Target, an endonuclease VII domain-containing protein from Streptomyces: MAPRYLPRPWIGPLPERWPEERIPIWYAWWRLHDIQDGTCATCSAPAYAIDHDHHTGLVRGLLCVSCNKREGTCRRRAQEGTHPGRPCFQAYWDDPPAAPLRWMHGKSSLSAA

Starting design, a 69-residue minibinder: MSEKEILIKAFLQFVIEMINNFLFFVEEKKKKKKKGGGDADEDIKEAYEDLMSMIKQSLKEFLEELKKQ

A model of the two together, with the target as the first chain:
């Protein structure tokens, strides 16, 4: 059986002109995918969605489909004071994979709609 | 390769990868037969909403960068 080949989607060097504070999500996604070895920041499932802190705008990491949904539910319950005990994503929120990078998620581009 | 060509390629490669990730998730959900509770269709709908959100944001960023070129 031949090994499975997954060519890198980004073949060339990344442009240095993008300000590190405002990183395009496609660039952040690929970099975090490499940093996280293709896996979700909070479990072993494949990475899927880019996550950011809604208050600071900082990029946090990549989450799988399931954890992305659970993170949103956990965050809402913590904000409403309805989460039983310690919030289940607290450790991730305190030290996400992208924290040292200080990348700003782009501002909501479609908020006017 | 020019900066514009790099931007176009990066955008298209990202969109293709996101679509492939979504299709893989859909196939995994269809392989698992569910009886009773939990609905694979709801999980697929949420993954689709995540996909569209990421593509929309990427498209906006692509268009803003293209205007600078």
């Amino acid at each position: 059986m031949a090994p499975r080949y997954l060519p890198r989607p980004w073949i060339g060097p990344l442009p240095e002109r993008w300000p590190e504070e405002r990183i395009p999500i496609w660039y952040a996604w690929w970099r975090l995918h490499d940093i996280q070895d293709g896996t979700c920041a909070t479990c072993s499932a494949p990475a899927y969605a880019i996550d950011h802190d809604h208050h600071t705008g900082l990029v946090r990491g990549l989450l799988c489909v399931s954890c992305n949904k659970r993170e949103g539910t956990c965050r809402r319950r913590a904000q409403e004071g309805t989460h039983p005990g310690r919030p289940c994503f607290q450790a991730y929120w305190d030290d996400p994979p992208a924290a040292p990078l200080r990348w700003m998620h782009g501002k909501s581009s479609l908020s006017a709609a | 390769m020019s900066e514009k060509e790099i931007l176009i390629k990066a955008f298209l490669q990202f969109v293709i990868e996101m679509i492939n990730n979504f299709l893989f998730f859909v196939e995994e959900k269809k392989k698992k037969k569910k009886k009773g509770g939990g609905d694979a269709d709801e999980d697929i709908k949420e993954a689709y909403e995540d996909l569209m959100s990421m593509i929309k944001q990427s498209l906006k960023e692509f268009l803003e960068e293209l205007k600078k070129q």

The binder's two helices lie across a largely aromatic and nonpolar site that includes the target's Trp18, Ile25, Trp26, Trp29, Trp30 and Tyr48. All structures and outcomes here are computed, and none has been checked by experiment. Replaced residues always belong to the binder, and the partners they touch belong to the target. Each mutant is built on the incumbent, the best design so far, and compared with it.

Q: What happens with glutamate in place of Lys9, tryptophan in place of Phe25, and tyrosine in place of both Glu46 and Glu61? Lys9 grazes target Ile11, Phe25 meets Val65, Glu46 pairs with Lys69, and Glu61 rests on Pro24 and Ile25, hydrogen-bonding to the latter's backbone.

A: The predicted loss is large. No reliable complex emerges, so the removal of both glutamates' polar contacts is only a possible cause.

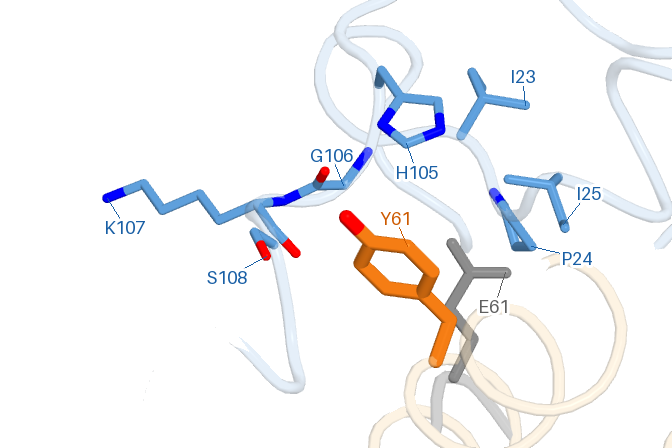
Tyrosine (orange) in place of Glu61 (gray), overlaid on the incumbent's pose near target Pro24 and Ile25 (blue). Dashes in these pictures mark polar contacts in a single prediction; the text follows the consensus of the predictions, so the two can differ.

Q: What about glutamine in place of Glu3, which brushes target Arg17, and tyrosine in place of Ala10, which sits against Trp26?

A: Predicted binding is weaker. Gln3 has no lasting partner, while Tyr10 meets Leu14 and Trp26. The rigid ring may be too bulky here, though its effect is not isolated.

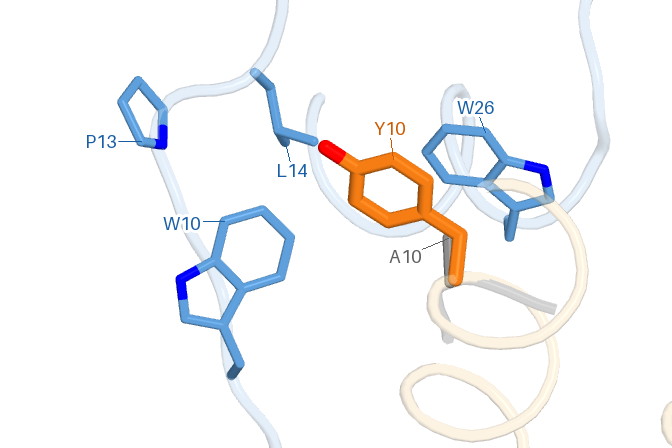
Tyrosine in place of Ala10, near target Leu14 and Trp26.

Q: And aspartate in place of Ala10, beside target Trp26, with valine in place of Lys9, near Ile11?

A: Predicted binding is about level, and the incumbent stays. Val9 contacts Ile11, and Asp10 hydrogen-bonds to Trp10 and the Ile11 backbone. The cost of burying a charge may offset those bonds.

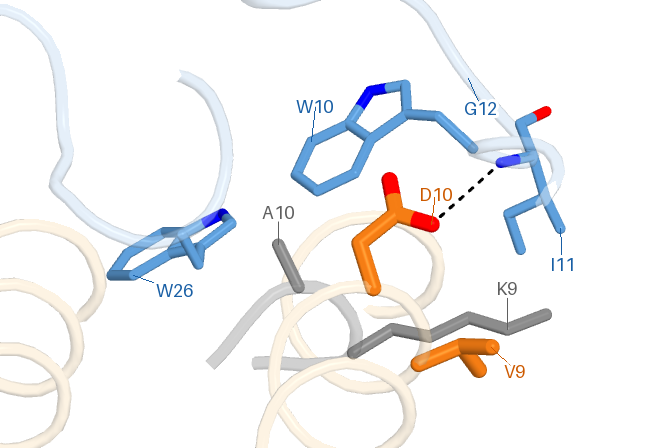
Aspartate in place of Ala10 and valine in place of Lys9, near target Trp10 and Ile11.

Q: How does the binder fare with tryptophan in place of Ile6, which contacts target Pro15, and valine in place of Ser58, which skims Ile25 and Trp26?

A: The pair is computed to be highly unfavorable. Either larger side chain might crowd the interface, but there is no dependable structure to show which.

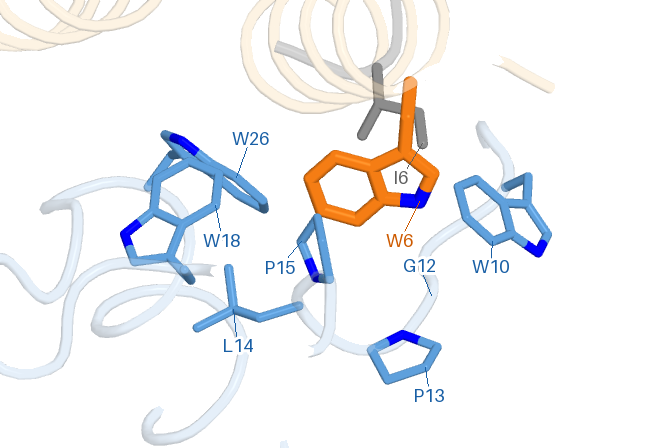
Tryptophan in place of Ile6, near target Trp10, Pro15 and Trp18.

Q: What follows from isoleucine in place of Glu17, Met54 and Glu61, plus phenylalanine in place of Ser58? Glu17 lies on target Trp29 and Trp30, Met54 on Tyr48, and Glu61 on Pro24 and Ile25, while Ser58 grazes Ile25 and Trp26.

A: Predicted binding is far weaker, and the binder's placement is uncertain. Extra hydrophobicity alone seems insufficient, even at this nonpolar site.

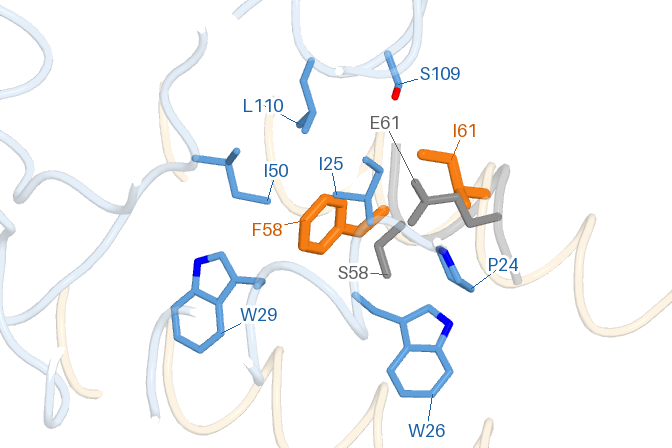
Isoleucine in place of Glu61 and phenylalanine in place of Ser58, near target Ile25 and Trp26.

Q: What of glutamine in place of Leu7, leucine in place of Ala10, serine in place of Gln13 and aspartate in place of Glu46? Leu7 and Ala10 touch target Trp26, Gln13 touches Pro9, and Glu46 forms a salt bridge with Lys69.

A: A predicted gain makes this mutant the incumbent. Leu10 nestles among Pro9, Trp26, Tyr27 and Trp30. Gln7 meets Trp18, Ser13 meets Pro9 and Trp30, and Asp46 keeps the salt bridge. Leucine plausibly fills a hollow that alanine leaves open and tyrosine fits poorly, although the replacements share the credit.

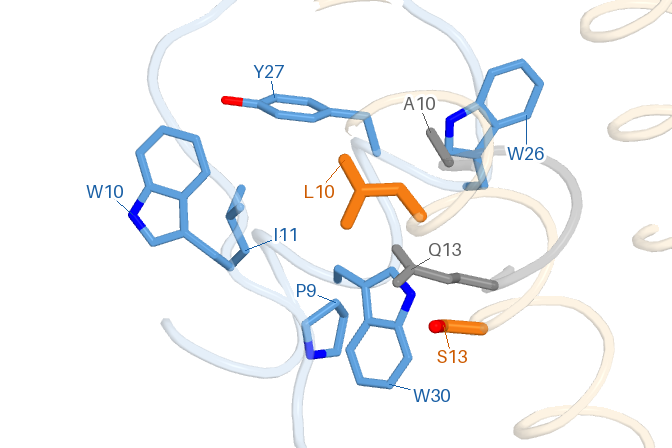
Leucine in place of Ala10 and serine in place of Gln13, near target Pro9, Trp26 and Trp30.

Q: What happens with isoleucine in place of Ser13, tryptophan in place of Phe25, aspartate in place of Glu42 and tyrosine in place of Asp50? Ser13 contacts target Pro9 and Trp30, Phe25 meets Val65, Glu42 brushes Lys69, and Asp50 touches Tyr48 and hydrogen-bonds to Asn68.

A: The combination is computed to be unfavorable. Ile13 adds Ile11, Trp25 hydrogen-bonds to Ser66 and Tyr50 to the Ile50 backbone, while Asp42 lacks a steady partner. Losses elsewhere may outweigh the additions: binder Glu3, Ile6 and Leu10 part from Arg17, Trp10 and Pro9, respectively.

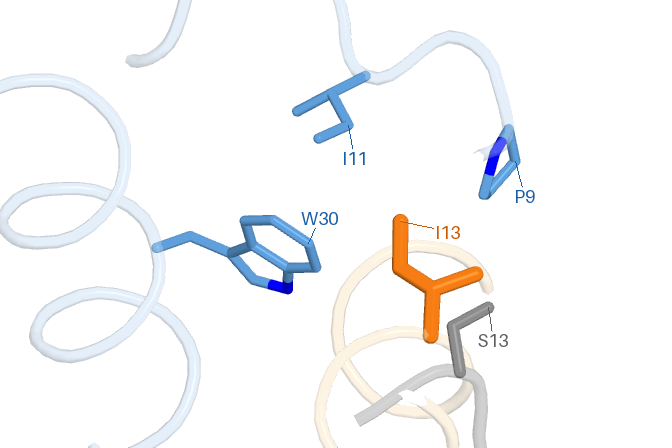
Isoleucine in place of Ser13, near target Pro9, Ile11 and Trp30.

Q: How about tyrosine in place of Glu3, which touches target Pro15 and pairs with Arg17, and valine in place of Phe11, which leans on Trp26?

A: The prediction hardly moves. Tyr3 only grazes Trp18, and Val11 Trp26, suggesting that neither original contact is essential.

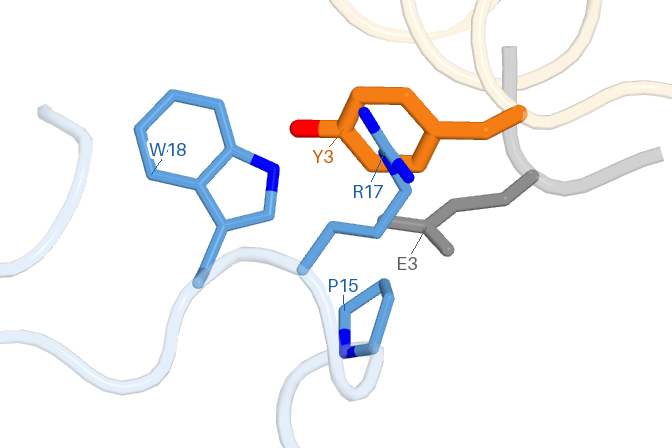
Tyrosine in place of Glu3, near target Arg17 and Trp18, with the earlier binder overlaid on the new pose.

Q: What comes of tryptophan in place of Ile6, now against target Trp10, with leucine in place of Met18, against Trp29 and Tyr48?

A: Predicted binding is stronger, and both are carried forward. Leu18 keeps the same partners, while Trp6 spreads over Trp10, Ile11, Pro15, Trp18 and Tyr27 and hydrogen-bonds to the target backbone. Its broad ring and NH donor probably suit this loop. The earlier loss with Trp6 may therefore reflect Val58 or the older binder sequence.

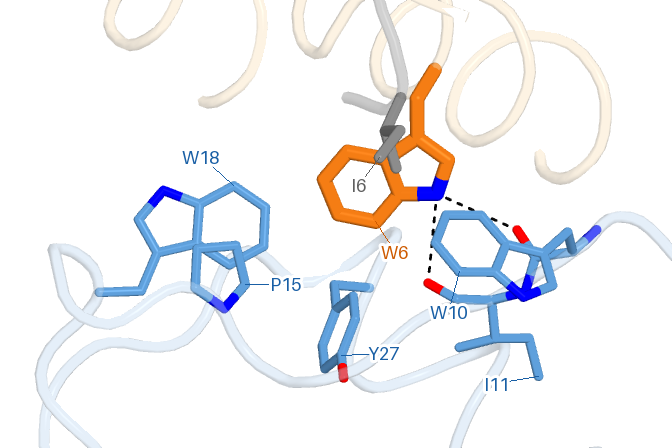
Tryptophan in place of Ile6, near target Trp10, Ile11 and Tyr27.

Q: And glycine in place of Ser58, which skims target Ile25 and Trp26, with leucine in place of Phe62, which rests on Trp26?

A: This mutant is computed to be favorable and becomes the incumbent. The Gly58 backbone hydrogen-bonds to Trp26, which Leu62 still touches. Binder Met54 gains Ile25, and binder Lys68 pairs with Glu21. Smaller side chains may let the second helix settle closer.

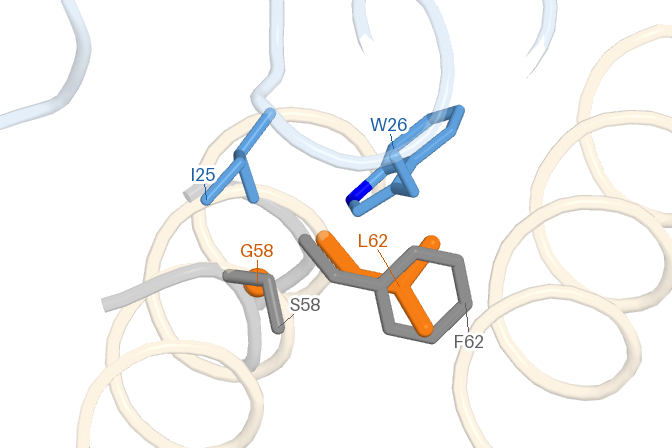
Glycine in place of Ser58 and leucine in place of Phe62, near target Ile25 and Trp26.

Q: What about threonine in place of Gln7, now on target Trp26, and serine in place of Phe14, which spans Ile25, Trp26 and Trp29?

A: A large predicted loss follows, with no trustworthy binding arrangement. Removing the phenyl ring from this nonpolar cluster is the likely cause, though Thr7 may contribute.

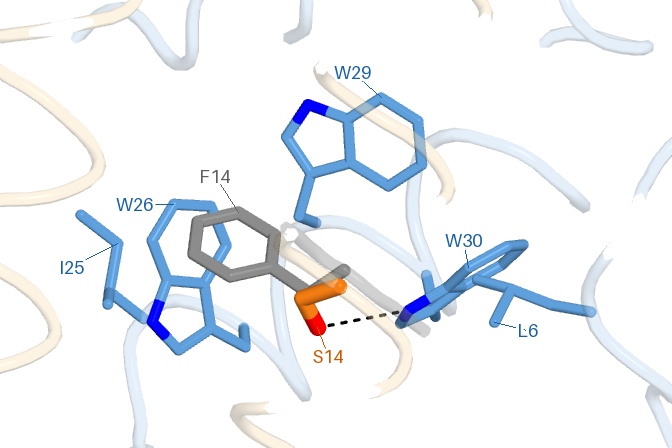
Serine in place of Phe14, near target Ile25, Trp26 and Trp29.

Q: What results from valine in place of Trp6, methionine in place of Ile16, and isoleucine in place of Ser13 and Glu61? Trp6 lies along the target's Trp10 loop, Ile16 touches Leu6, Ser13 meets Pro9 and Trp30, and Glu61 bonds to the Ile25 backbone.

A: Predicted binding is much weaker. Ile13 and Met16 keep their partners, but Val6 holds no stable contact, and Ile61 shifts to Trp18, Trp26 and Ser109. Losing the tryptophan and the hydrogen bonds at binder positions 58 and 61 probably matters.

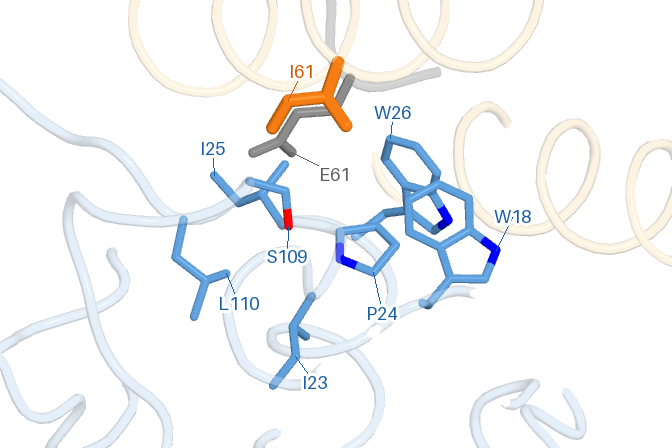
Isoleucine in place of Glu61, near target Trp18, Ile25 and Trp26.

Q: How does the binder fare with leucine in place of Phe22, against target Tyr48, and glutamine in place of Leu62, against Trp26?

A: Predicted binding is essentially unchanged, and neither is kept. Both retain their partners, so these positions appear tolerant.

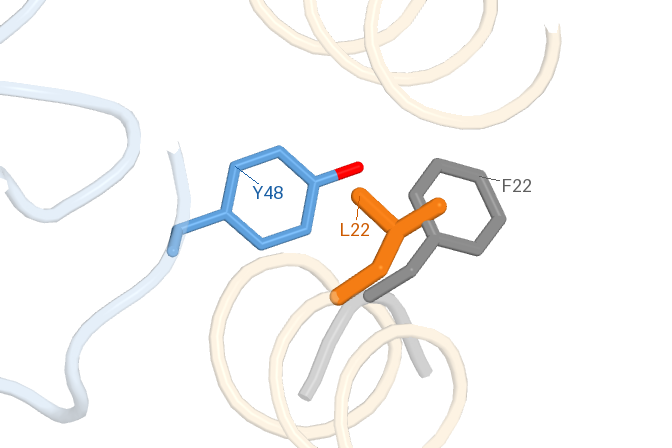
Leucine in place of Phe22, near target Tyr48.

Q: What of tyrosine in place of Phe25, on target Val65, and glutamate in place of Gln57, on Ile25?

A: The pair is computed to be neutral. Both contacts persist, presumably because the side chains change little in shape.

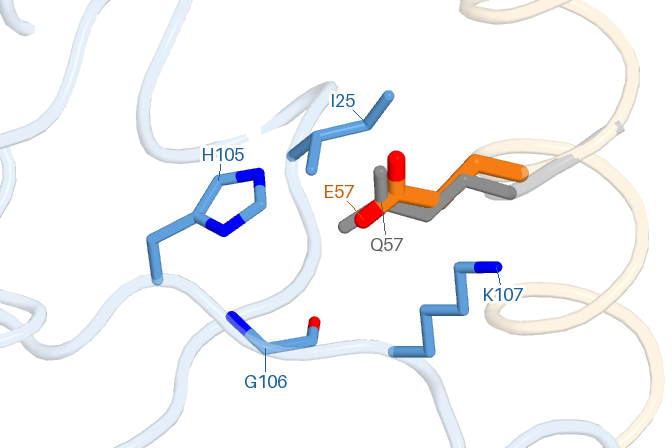
Glutamate in place of Gln57, near target Ile25 and Lys107.

Q: What happens with threonine in place of Gln7, asparagine in place of Gln57, serine in place of Gly58 and glutamine in place of Leu62? Gln57 touches target Ile25, and the others engage Trp26.

A: The result is a predicted loss. Thr7 and Gln62 still reach Trp26, but Asn57 only brushes Ile25, Ser58 lacks glycine's hydrogen bond, and binder Trp6 loses its bond to Ile11. Both helices may be seated less snugly.

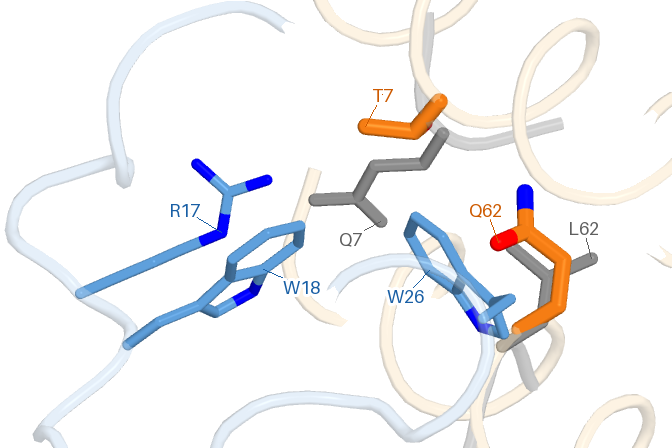
Threonine in place of Gln7 and glutamine in place of Leu62, near target Trp18 and Trp26.

Q: How about leucine in place of Lys9, which has no regular partner, and arginine in place of Glu61, which holds target Pro24 and Ile25?

A: Predicted binding stays about even, so the incumbent remains. Leu9 is also unengaged. Arg61 hydrogen-bonds to the backbone of target Arg22 despite their like charges, perhaps offsetting contacts that binder Trp6 loses.

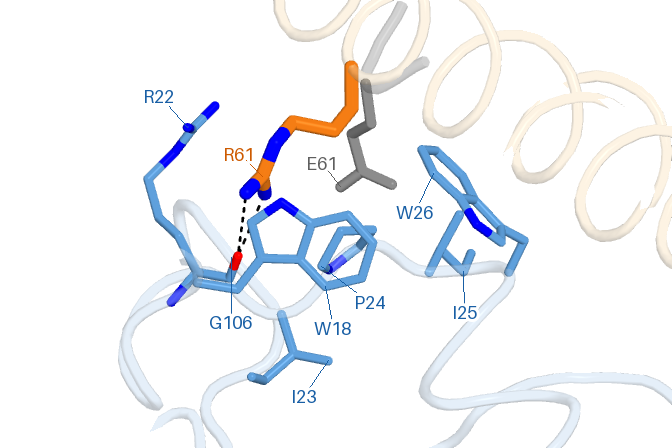
Arginine in place of Glu61, near target Arg22, Pro24 and Trp26.

Q: And arginine in place of Glu61, at that same Pro24 and Ile25 patch, with lysine in place of Leu51, which grazes target Tyr48?

A: Here the predicted loss is large, and no convincing complex forms. Since Arg61 is tolerated alongside Leu9, suspicion falls on Lys51, whose charge may disturb nonpolar packing.

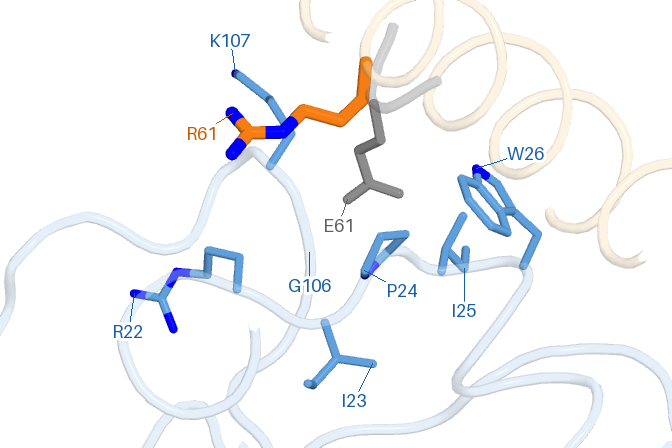
Arginine in place of Glu61, overlaid on the incumbent's pose near target Arg22, Pro24 and Ile25.

Q: What follows from methionine in place of Gln7, alanine in place of Leu18, serine in place of Asp43 and valine in place of Leu62? Gln7 and Leu62 contact target Trp26, Leu18 bridges Trp29 and Tyr48, and Asp43 pairs with Lys69.

A: The set is computed to be strongly unfavorable. Met7 and Val62 retain Trp26, but Ala18 scarcely reaches Tyr48, Ser43 loses the salt bridge, and binder Gly58 loses its hydrogen bond. These losses probably add up.

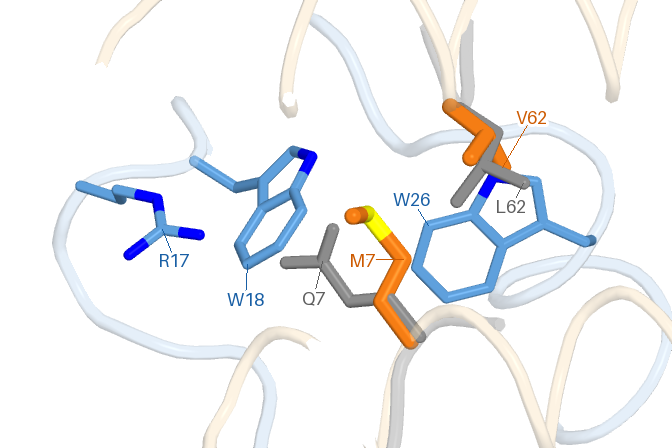
Methionine in place of Gln7 and valine in place of Leu62, near target Trp18 and Trp26.

Q: What about glutamate in place of the unengaged Lys9 and lysine in place of Phe22, which lies against target Tyr48?

A: Predicted binding is weaker. Glu9 skims Pro9, Lys22 still meets Tyr48, and binder Leu10 loses Tyr27, as it also does in the neutral Leu22 mutant. The contacts thus explain little, though Tyr48 may prefer a nonpolar neighbor at position 22.

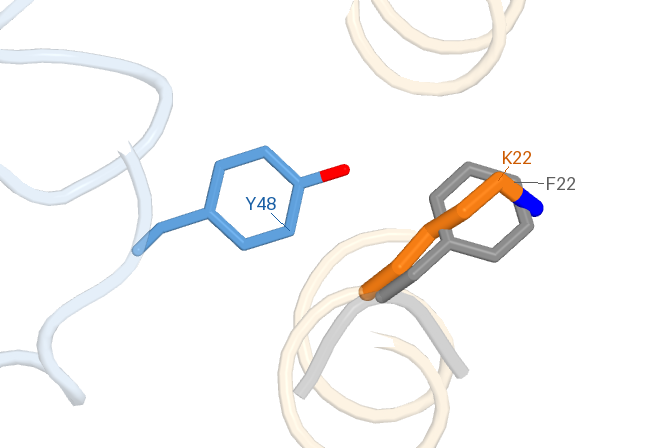
Lysine in place of Phe22, near target Tyr48.

The best design is the incumbent carrying Trp6, Gln7, Leu10, Ser13, Leu18, Asp46, Gly58 and Leu62, and its predicted binding is far stronger than the starting design's.

Its sequence: MSEKEWQIKLFLSFVIELINNFLFFVEEKKKKKKKGGGDADEDIKDAYEDLMSMIKQGLKELLEELKKQ

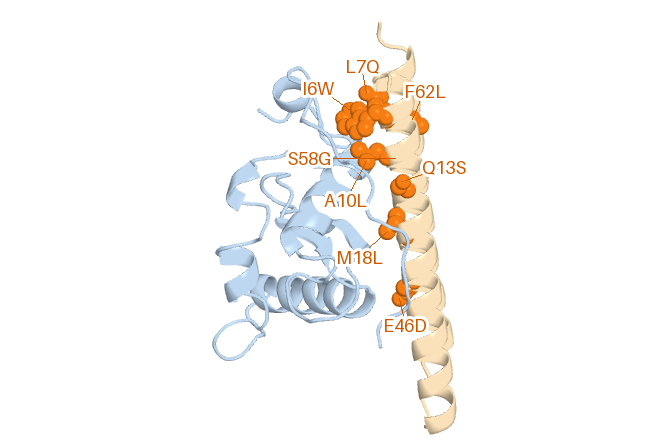
The final complex, with the target pale blue, the binder pale orange and side chains that differ from the start as orange spheres.

On the binder's first helix, the predictions favor tryptophan at 6 against the target's Trp10 loop, leucine at 10 among Trp26, Tyr27 and Trp30, and phenylalanine at 14 over Ile25, Trp26 and Trp29. Sizeable nonpolar residues at 18 and 22 cover target Tyr48. On the second helix, they favor acidic residues at 43 and 46 facing target Lys69, glycine at 58 with a medium-sized residue at 62 beside Trp26, and a side chain at 61 that can hydrogen-bond to the target backbone.

Predicted losses accompany sharply smaller side chains at binder positions 6, 14 or 18, tyrosine at 10, isoleucine at 13, bulk at 58, isoleucine or tyrosine at 61, and lysine at 22 or 51. Because every mutant combines replacements, each of these preferences remains an inference.